# A helical minibinder against a heme-binding protein

Our target was a heme-binding protein from Pseudomonadota: MAQLMRFFLIVAFFIAGTSMATETPNYTVLKADGDFELRQYEPMIIAKVTVSGSLDQASGRGFRVLADYIFGNNRVNGATNATISMTAPVTMVAQSERIEMASPVTLTERNGRWTMQFVMPSDYTMATLPRPNNPAIEIEQRAEQYYAVARFSGFTGEQKVAEQAEALLKWLADRELTPLSAPEIARYDPPWTLPFFRRNEVMVAYQP

We started from this 74-residue minibinder: MSSPEERFRRQMAITMLEKVVEVLFDALERLAEEMEEEEGGGSAEELEEAYDSIFDAAYSIVYLIVQLKKLNQQ

Backbone model:
């Protein structure tokens, strides 16, 4: 009896610990079929950057740009210029903020260009989110969106992702659902998460 | 919750980790350039594996920096 309760408490601790991981977007599962899901995502704010080059160049460059933004290369809304007079020096006050990293980090390809996206923490609004100093970063208010998702663990190499994307698109076609986007790779947990708990997804927007 | 001494040590670690991740980003850029020059060459797979390993390290360090900053929030 005591060993069973200890084991249950240990399992509950792991579940609670994983719930304290990086924030993820809110969604409702509309249908589940093994590793495939249809989901309805709540609105979210996306910081994104589009770069050219190979997948590897884009991955490193895009991540560096977005990491720099969340580390503090931004301006907090509500900062104002000092009042300027004909004889006073112009004074600028720059304020910045460190932004928490949410999951997932996604990457998608279109026309030989790669777009990397960070989901902004849900407690920001378009009014409160710090503005990026880097003009290459776009901020998007994304409306409620429907996604088809294929969940897998382990590798995120190009071949594995392509296999998962092909399977997901076939699964959609079998249900007469129309994809609206290129497949995107979503990476949730940090690399130090135990391999069996790593969550990777291929995602495609679809019309319900 | 955290003492001032703990927050100071944590901030020092954050600063050091930010420097490390910048070096890793520089390395990723140089590896990606070499991979384009070696496209289709015999070392392409070894370069890609090295790139992926360094990218994973950078990703890990970014996550760690964010977690350490959360602990220092005041």
């Amino acid at each position: 009896m005591a060993q069973l309760m200890r084991f249950f408490l240990i399992v509950a601790f792991f579940i609670a610990g994983t719930s304290m991981a990086t924030e993820t977007p809110n969604y409702t599962v509309l249908k589940a079929d093994g590793d495939f899901e249809l989901r309805q995502y709540e609105p979210m704010i996306i910081a994104k950057v589009t770069v050219s080059g190979s997948l590897d160049q884009a991955s490193g460059r895009g991540f560096r740009v977005l990491a720099d933004y969340i580390f503090g290369n931004n301006r907090v809304n509500g900062a104002t210029n000092a009042t300027i007079s004909m004889t006073a020096p112009v004074t600028m006050v720059a304020q910045s903020e460190r932004i928490e990293m949410a999951s997932p980090v996604t990457l998608t390809e279109r026309n030989g260009r790669w777009t990397m996206q960070f989901v902004m923490p849900s407690d920001y609004t378009m009014a409160t989110l710090p503005r990026p100093n880097n003009p290459a970063i776009e901020i998007e208010q994304r409306a409620e969106q429907y996604y088809a998702v294929a969940r897998f663990s382990g590798f995120t190499g190009e071949q594995k992702v392509a296999e998962q994307a092909e399977a997901l698109l076939k699964w959609l076609a079998d249900r007469e659902l129309t994809p609206l986007s290129a497949p995107e790779i979503a990476r949730y947990d940090p690399p130090w998460t135990l391999p069996f708990f790593r969550r990777n997804e291929v995602m495609v927007a679809y019309q319900p | 919750m955290s003492s001032p001494e703990e927050r100071f040590r944590r901030q020092m670690a954050i600063t050091m980790l930010e420097k490390v991740v910048e070096v890793l980003f520089d390395a990723l850029e140089r590896l990606a350039e070499e991979m384009e020059e070696e496209e289709g060459g015999g070392s392409a797979e070894e370069l890609e594996e090295a790139y992926d390993s360094i990218f994973d390290a950078a990703y890990s360090i970014v996550y760690l920096i964010v977690q350490l900053k959360k602990l220092n929030q005041q």

The site centered on a target helix carrying Gln57, Arg61, Phe63 and Arg64, with loops around Met101 and Trp192 alongside. The binder's helix 1 offered acidic side chains to the arginines, while helix 2 laid aromatic and aliphatic residues across the neighboring surface.

Every structure and binding outcome here was computed, not measured. In each round, a script changed the best design so far, which we'll call the baseline.

## The aromatics of helix 2 and their surroundings

In round one, the binder was changed by E33T and F55D, and predicted binding was impaired. No reliable pose emerged. Glu33 had only grazed the target's Gln57, but Phe55 had rested on its Ser59, Gly60 and Phe63. Burying a carboxylate there was plausibly costly, though the two changes weren't separated.

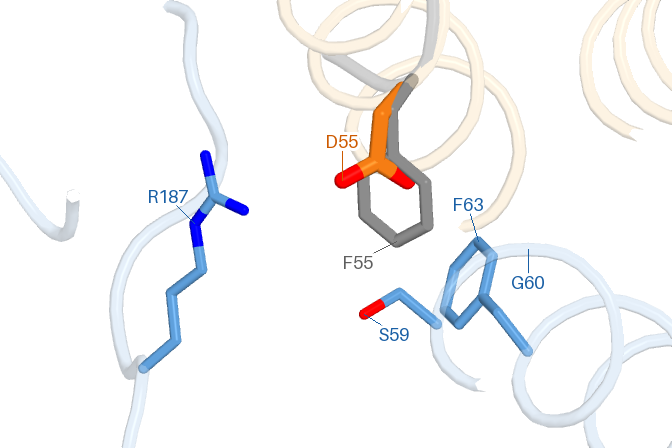
F55D, laid onto the earlier pose near target Ser59, Gly60 and Phe63, with the old side chain gray, the new one orange and target residues blue. These views use one predicted model apiece and draw its polar contacts as dashes; a bond that most other predictions lack is treated as absent in the text.

With F55Q and Y63F in round two, modelled binding deteriorated, again without a dependable pose. Position 55 traded its ring for a polar amide, and Tyr63, which had lain against the target's Pro190 and Trp192, lost its hydroxyl. Losing Phe55 was common to both rounds, making it the natural suspect.

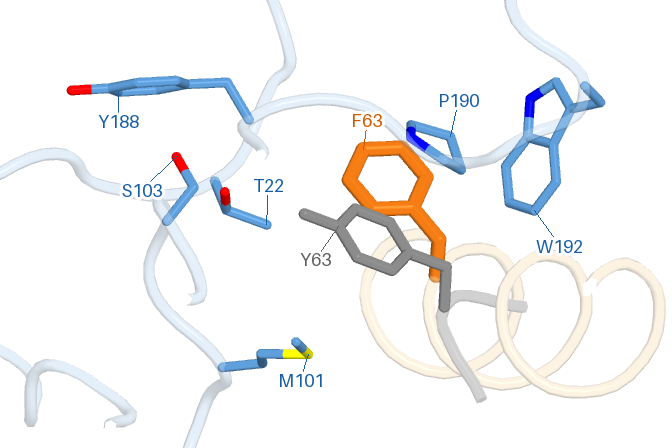
Y63F, with target Met101, Pro190 and Trp192.

Round three evaluated S2P and E33D, and this binder was predicted to bind more strongly than the baseline. Position 2, in the opening loop, made no lasting contact before or after. The shorter Asp33, on helix 1, hydrogen-bonded to the target's Gln57. The pose also shifted, bringing the binder's Asp52 against target Phe155 and Thr156, so the gain may have been distributed. Both changes were kept.

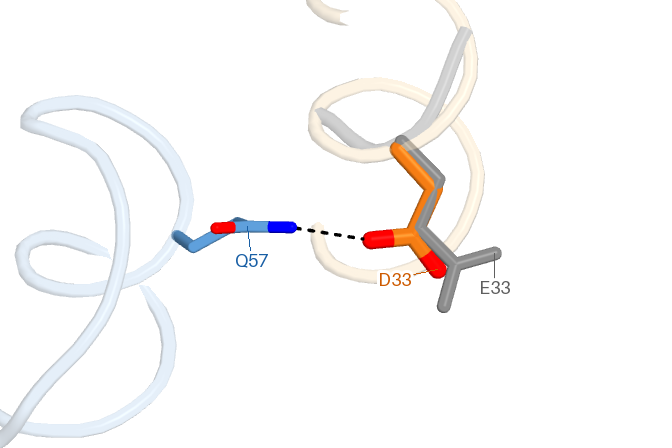
E33D and target Gln57, with the old binder laid onto the new pose.

For round four's E48M and Y63I, computed binding strength seemed far lower than the baseline's. Met48, early in helix 2, remained peripheral, like the glutamate before it. Tyr63 had been touching the target's Met20, whereas Ile63 met its Thr22, Met101 and Trp192. Meanwhile, the binder's Asp52 lost its hydrogen bonds to target Thr156, perhaps reflecting a poorer seating of the helix.

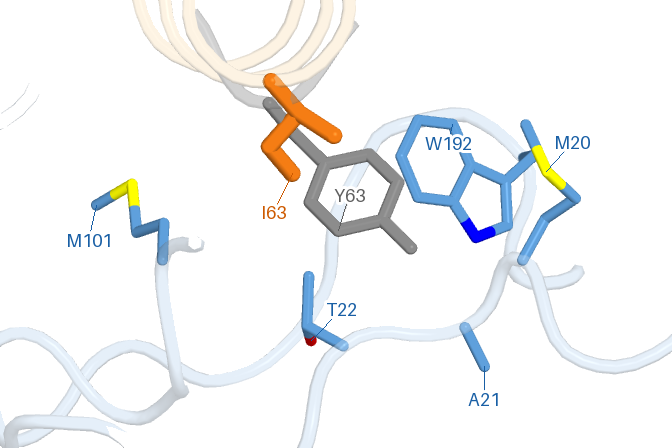
Y63I, with target Met20, Thr22, Met101 and Trp192.

## Along the length of helix 2

Round five brought E48Q and K69M, and what followed was a predicted enhancement. Gln48 hydrogen-bonded to the target's Asp56, an acid that glutamate would tend to repel. Lys69 had bonded to the backbone of target Phe71, but sat beside the positive Arg98. Met69 gave up that bond and kept the packing on the arginine without the charge. Either change could have eased repulsion, and both entered the baseline.

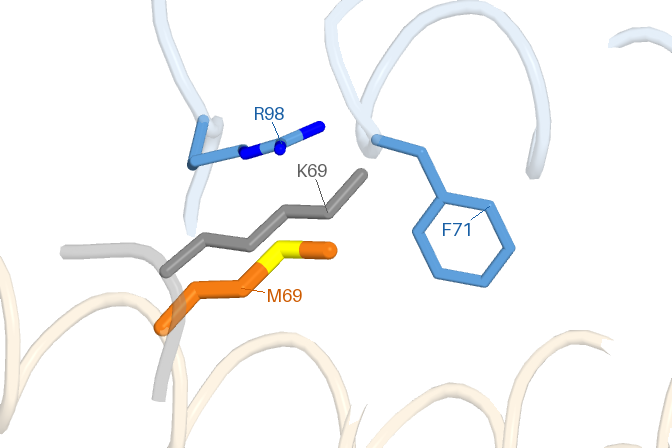
K69M, with target Phe71 and Arg98.

With E36L and K70F in round six, expected binding deteriorated sharply. Position 36, on helix 1, stayed marginal beside the target's Gln57. Lys70 had packed against and formed a salt bridge with target Glu100, while Phe70 found no stable partner. The binder's Tyr59 and Tyr63 lost contacts too, so the salt bridge may have been only part of the story.

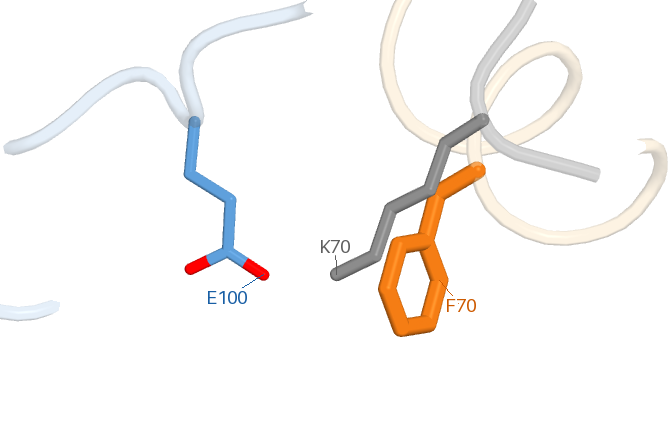
K70F, with target Glu100.

Round seven tested A58K and Y59H, giving a binder predicted to bind much more weakly. It had no trustworthy pose. Ala58 had brushed the target's Phe63, and Tyr59 had nestled among its Phe63, Met101, Val105 and Pro190. A long, charged lysine and a smaller, more polar histidine both looked ill suited to that greasy patch.

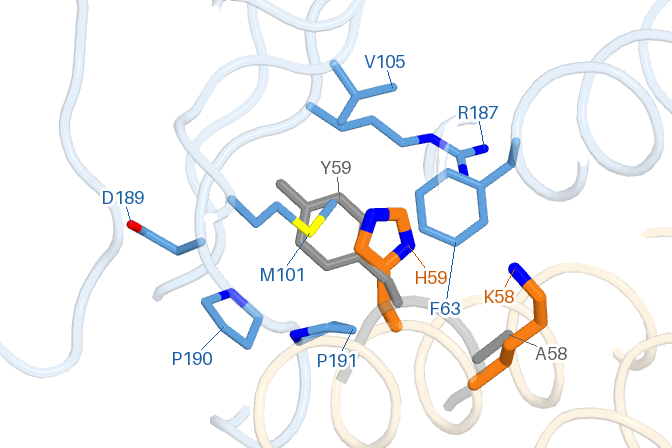
Y59H and A58K, laid onto the earlier pose near target Phe63, Met101, Val105 and Pro190.

## Helix 1 beside target Gln57 and Arg61

In round eight, modelled binding for E29D with E36L seemed about level with the baseline, which stayed in place. Asp29 preserved glutamate's salt bridge to the target's Arg61, and the binder's Asp33 joined in. Leu36 still scarcely reached the target. Its tolerance here pointed toward K70F in round six, although the partner changes differed.

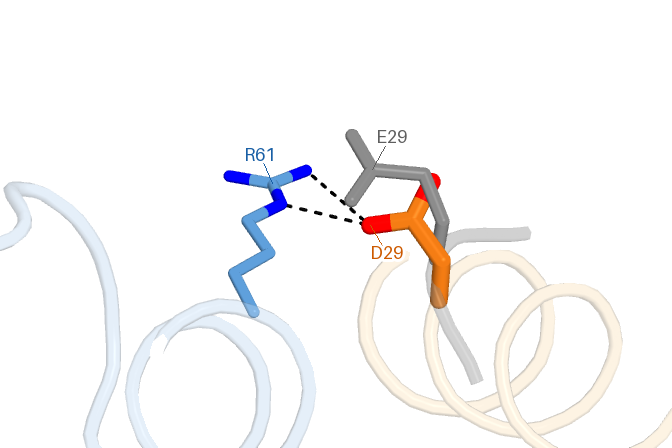
E29D, with target Arg61.

The binder took A32M and E36D in round nine, and a large predicted impairment followed. Ala32 had sat against the target's Asp56 and Gln57; the longer methionine lay on its Gln57 and Arg61. Asp36 gained a hydrogen bond to that glutamine, but Asp33 lost its own, and the binder's Asp56 lost its salt bridge to target Arg198. Extra bulk at position 32 may have nudged the binder out of place.

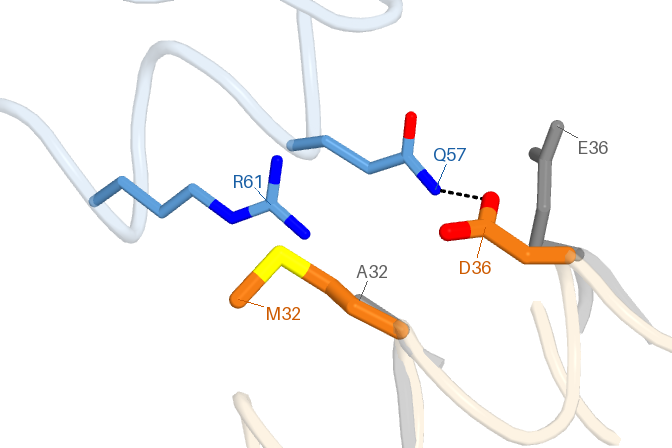
A32M and E36D near target Gln57 and Arg61, with the old binder laid onto the new pose.

## Helix 2 beside target Trp192

With S60I and K70Y in round ten, computed binding persisted essentially unchanged, and neither was adopted. Ser60 had touched the target's Trp192, and isoleucine extended that packing to Pro191. Tyr70 gave up lysine's hold on target Glu100. A gain and a loss may have cancelled.

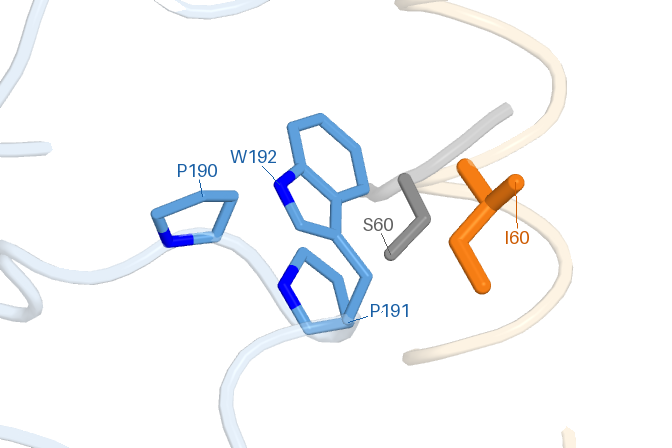
S60I, with target Pro190, Pro191 and Trp192.

Round eleven evaluated S60N with the same K70Y, and this binder was predicted to bind more weakly than the baseline. Tyr70 again had no steady partner. Asn60 hydrogen-bonded to the backbone of target Pro191 but left Trp192, and the binder's Asp56 came near target Asp189, a like charge. These two rounds differed only at position 60, where isoleucine fared better than asparagine, presumably because it suited the proline and tryptophan rings.

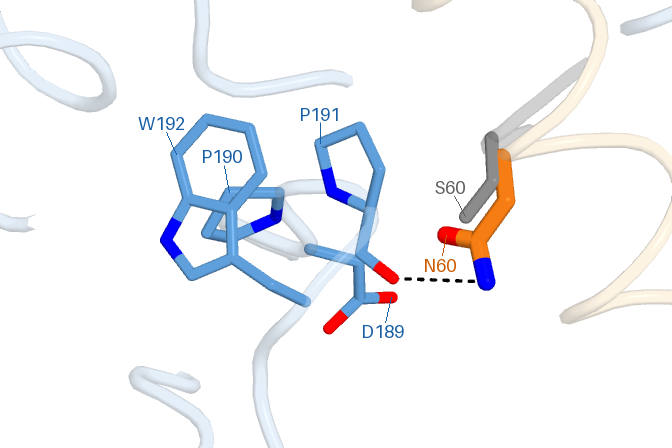
S60N, with target Asp189, Pro191 and Trp192.

## Helix 1 over target Phe63 and Arg64

For F25L and A32K in round twelve, expected binding strength seemed far lower, with no convincing pose. Phe25 had covered the target's Phe63 and Arg64, and leucine offered less surface and no aromatic face. Lysine put bulk and charge where Ala32 had fitted against target Asp56 and Gln57. Either could have been responsible.

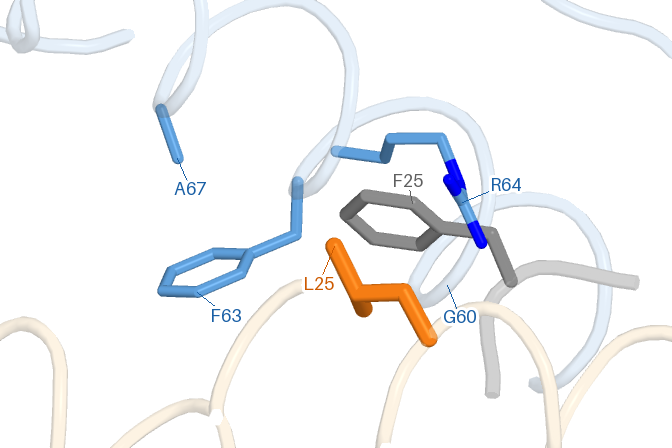
F25L, with target Gly60, Phe63, Arg64 and Ala67.

In round thirteen, F25W and D56N brought a severe predicted impairment, and the pose was again uncertain. Tryptophan may have been too large for Phe25's place. On helix 2, Asp56 had packed on target Pro191 and formed a salt bridge with Arg198, which neutral asparagine could not reproduce.

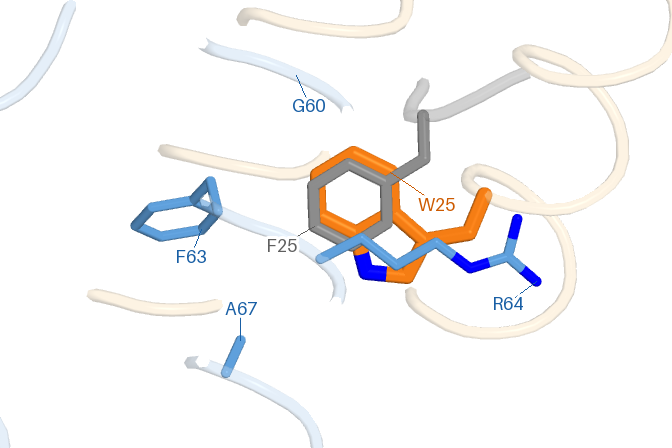
F25W, with target Gly60, Phe63, Arg64 and Ala67.

## The charged rim

With K70L and Q73E in round fourteen, modelled binding improved. Leu70 surrendered the salt bridge to the target's Glu100 but packed on both Glu100 and Arg98, staying engaged where the aromatics had not. At the tip of helix 2, Gln73 had been idle, whereas Glu73 formed a salt bridge with that arginine. The pair seemed to suit its long, positive side chain, and both were carried forward.

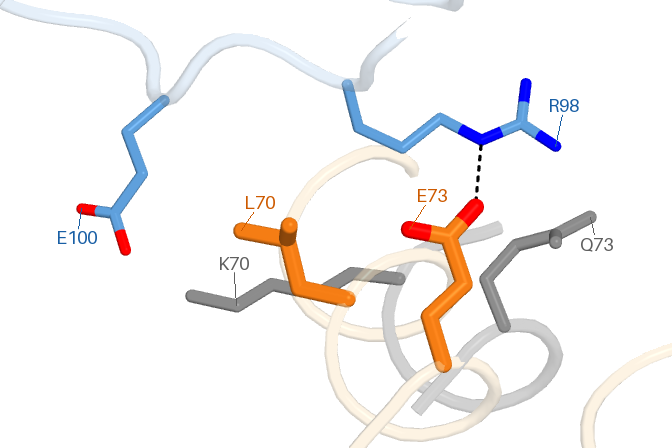
K70L and Q73E, with target Arg98 and Glu100.

Round fifteen tested S3T and E29D, and the binder was predicted to bind more weakly than the baseline. Position 3 remained free of steady contacts, and Asp29 retained the salt bridge to target Arg61. Some packing by the binder's Asp56, Tyr59 and Val62 disappeared, but the local contacts didn't explain why, and E29D had been tolerated in round eight.

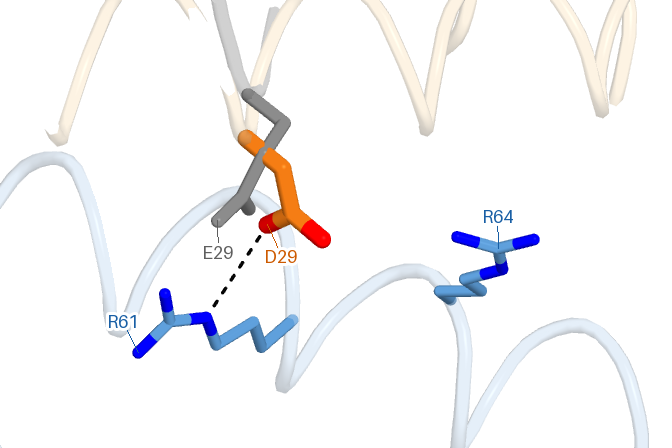
E29D, with target Arg61 and Arg64.

For E18F and E22D in round sixteen, both on helix 1, computed binding strength seemed about level with the baseline. Asp22 maintained the salt bridge to target Arg64. Unlike the unengaged Glu18, Phe18 reached target Phe71, but the binder's Met69 lost contact with that ring, perhaps an even trade. Neither change was kept.

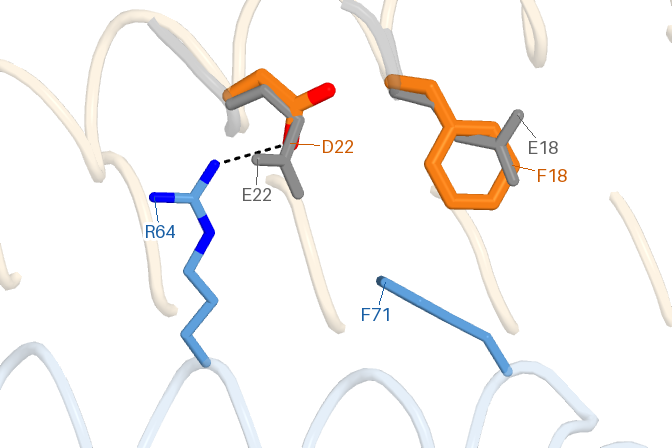
E22D and E18F, with target Arg64 and Phe71.

## The interface as a whole

The best design came from round fourteen and carried S2P, E33D, E48Q, K69M, K70L and Q73E. It had a confidently modelled interface and was predicted to bind far better than the start.

Its sequence was: MPSPEERFRRQMAITMLEKVVEVLFDALERLADEMEEEEGGGSAEELQEAYDSIFDAAYSIVYLIVQLMLLNEQ

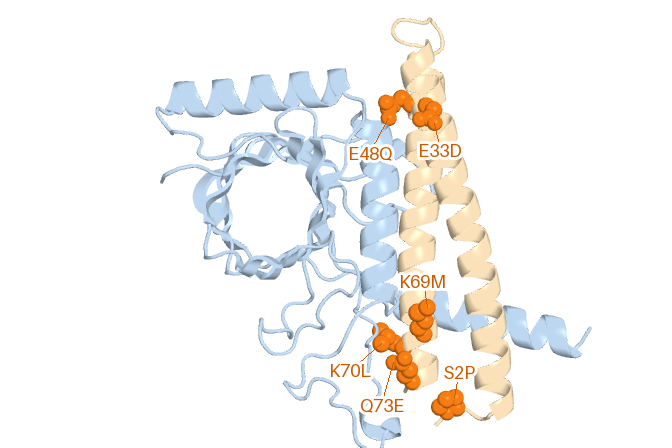
The whole final complex, with the target pale blue, the binder pale orange and side chains that differ from the start as orange spheres.

So what did this target want? The predictions favored a hydrophobic center, with the binder's Phe25, Phe55, Tyr59 and Val62 gathered around target Phe63, and Tyr63 against target Met20 and Met101. Around that center, they favored acids facing the target's arginines: binder positions 22 and 26 for Arg64, 29 for Arg61, 56 for Arg198 and 73 for Arg98. The preferred design also had Asp33 bonding to target Gln57, a neutral Gln48 beside target Asp56, and flexible, nonpolar side chains at 69 and 70 near target Arg98.

The predictions argued against polar replacements at binder positions 55 and 59, resizing Phe25, enlarging Ala32 and choosing asparagine over isoleucine at 60, while aromatics at 70 found nothing to hold. Since changes came in pairs, most of these preferences remained inferences.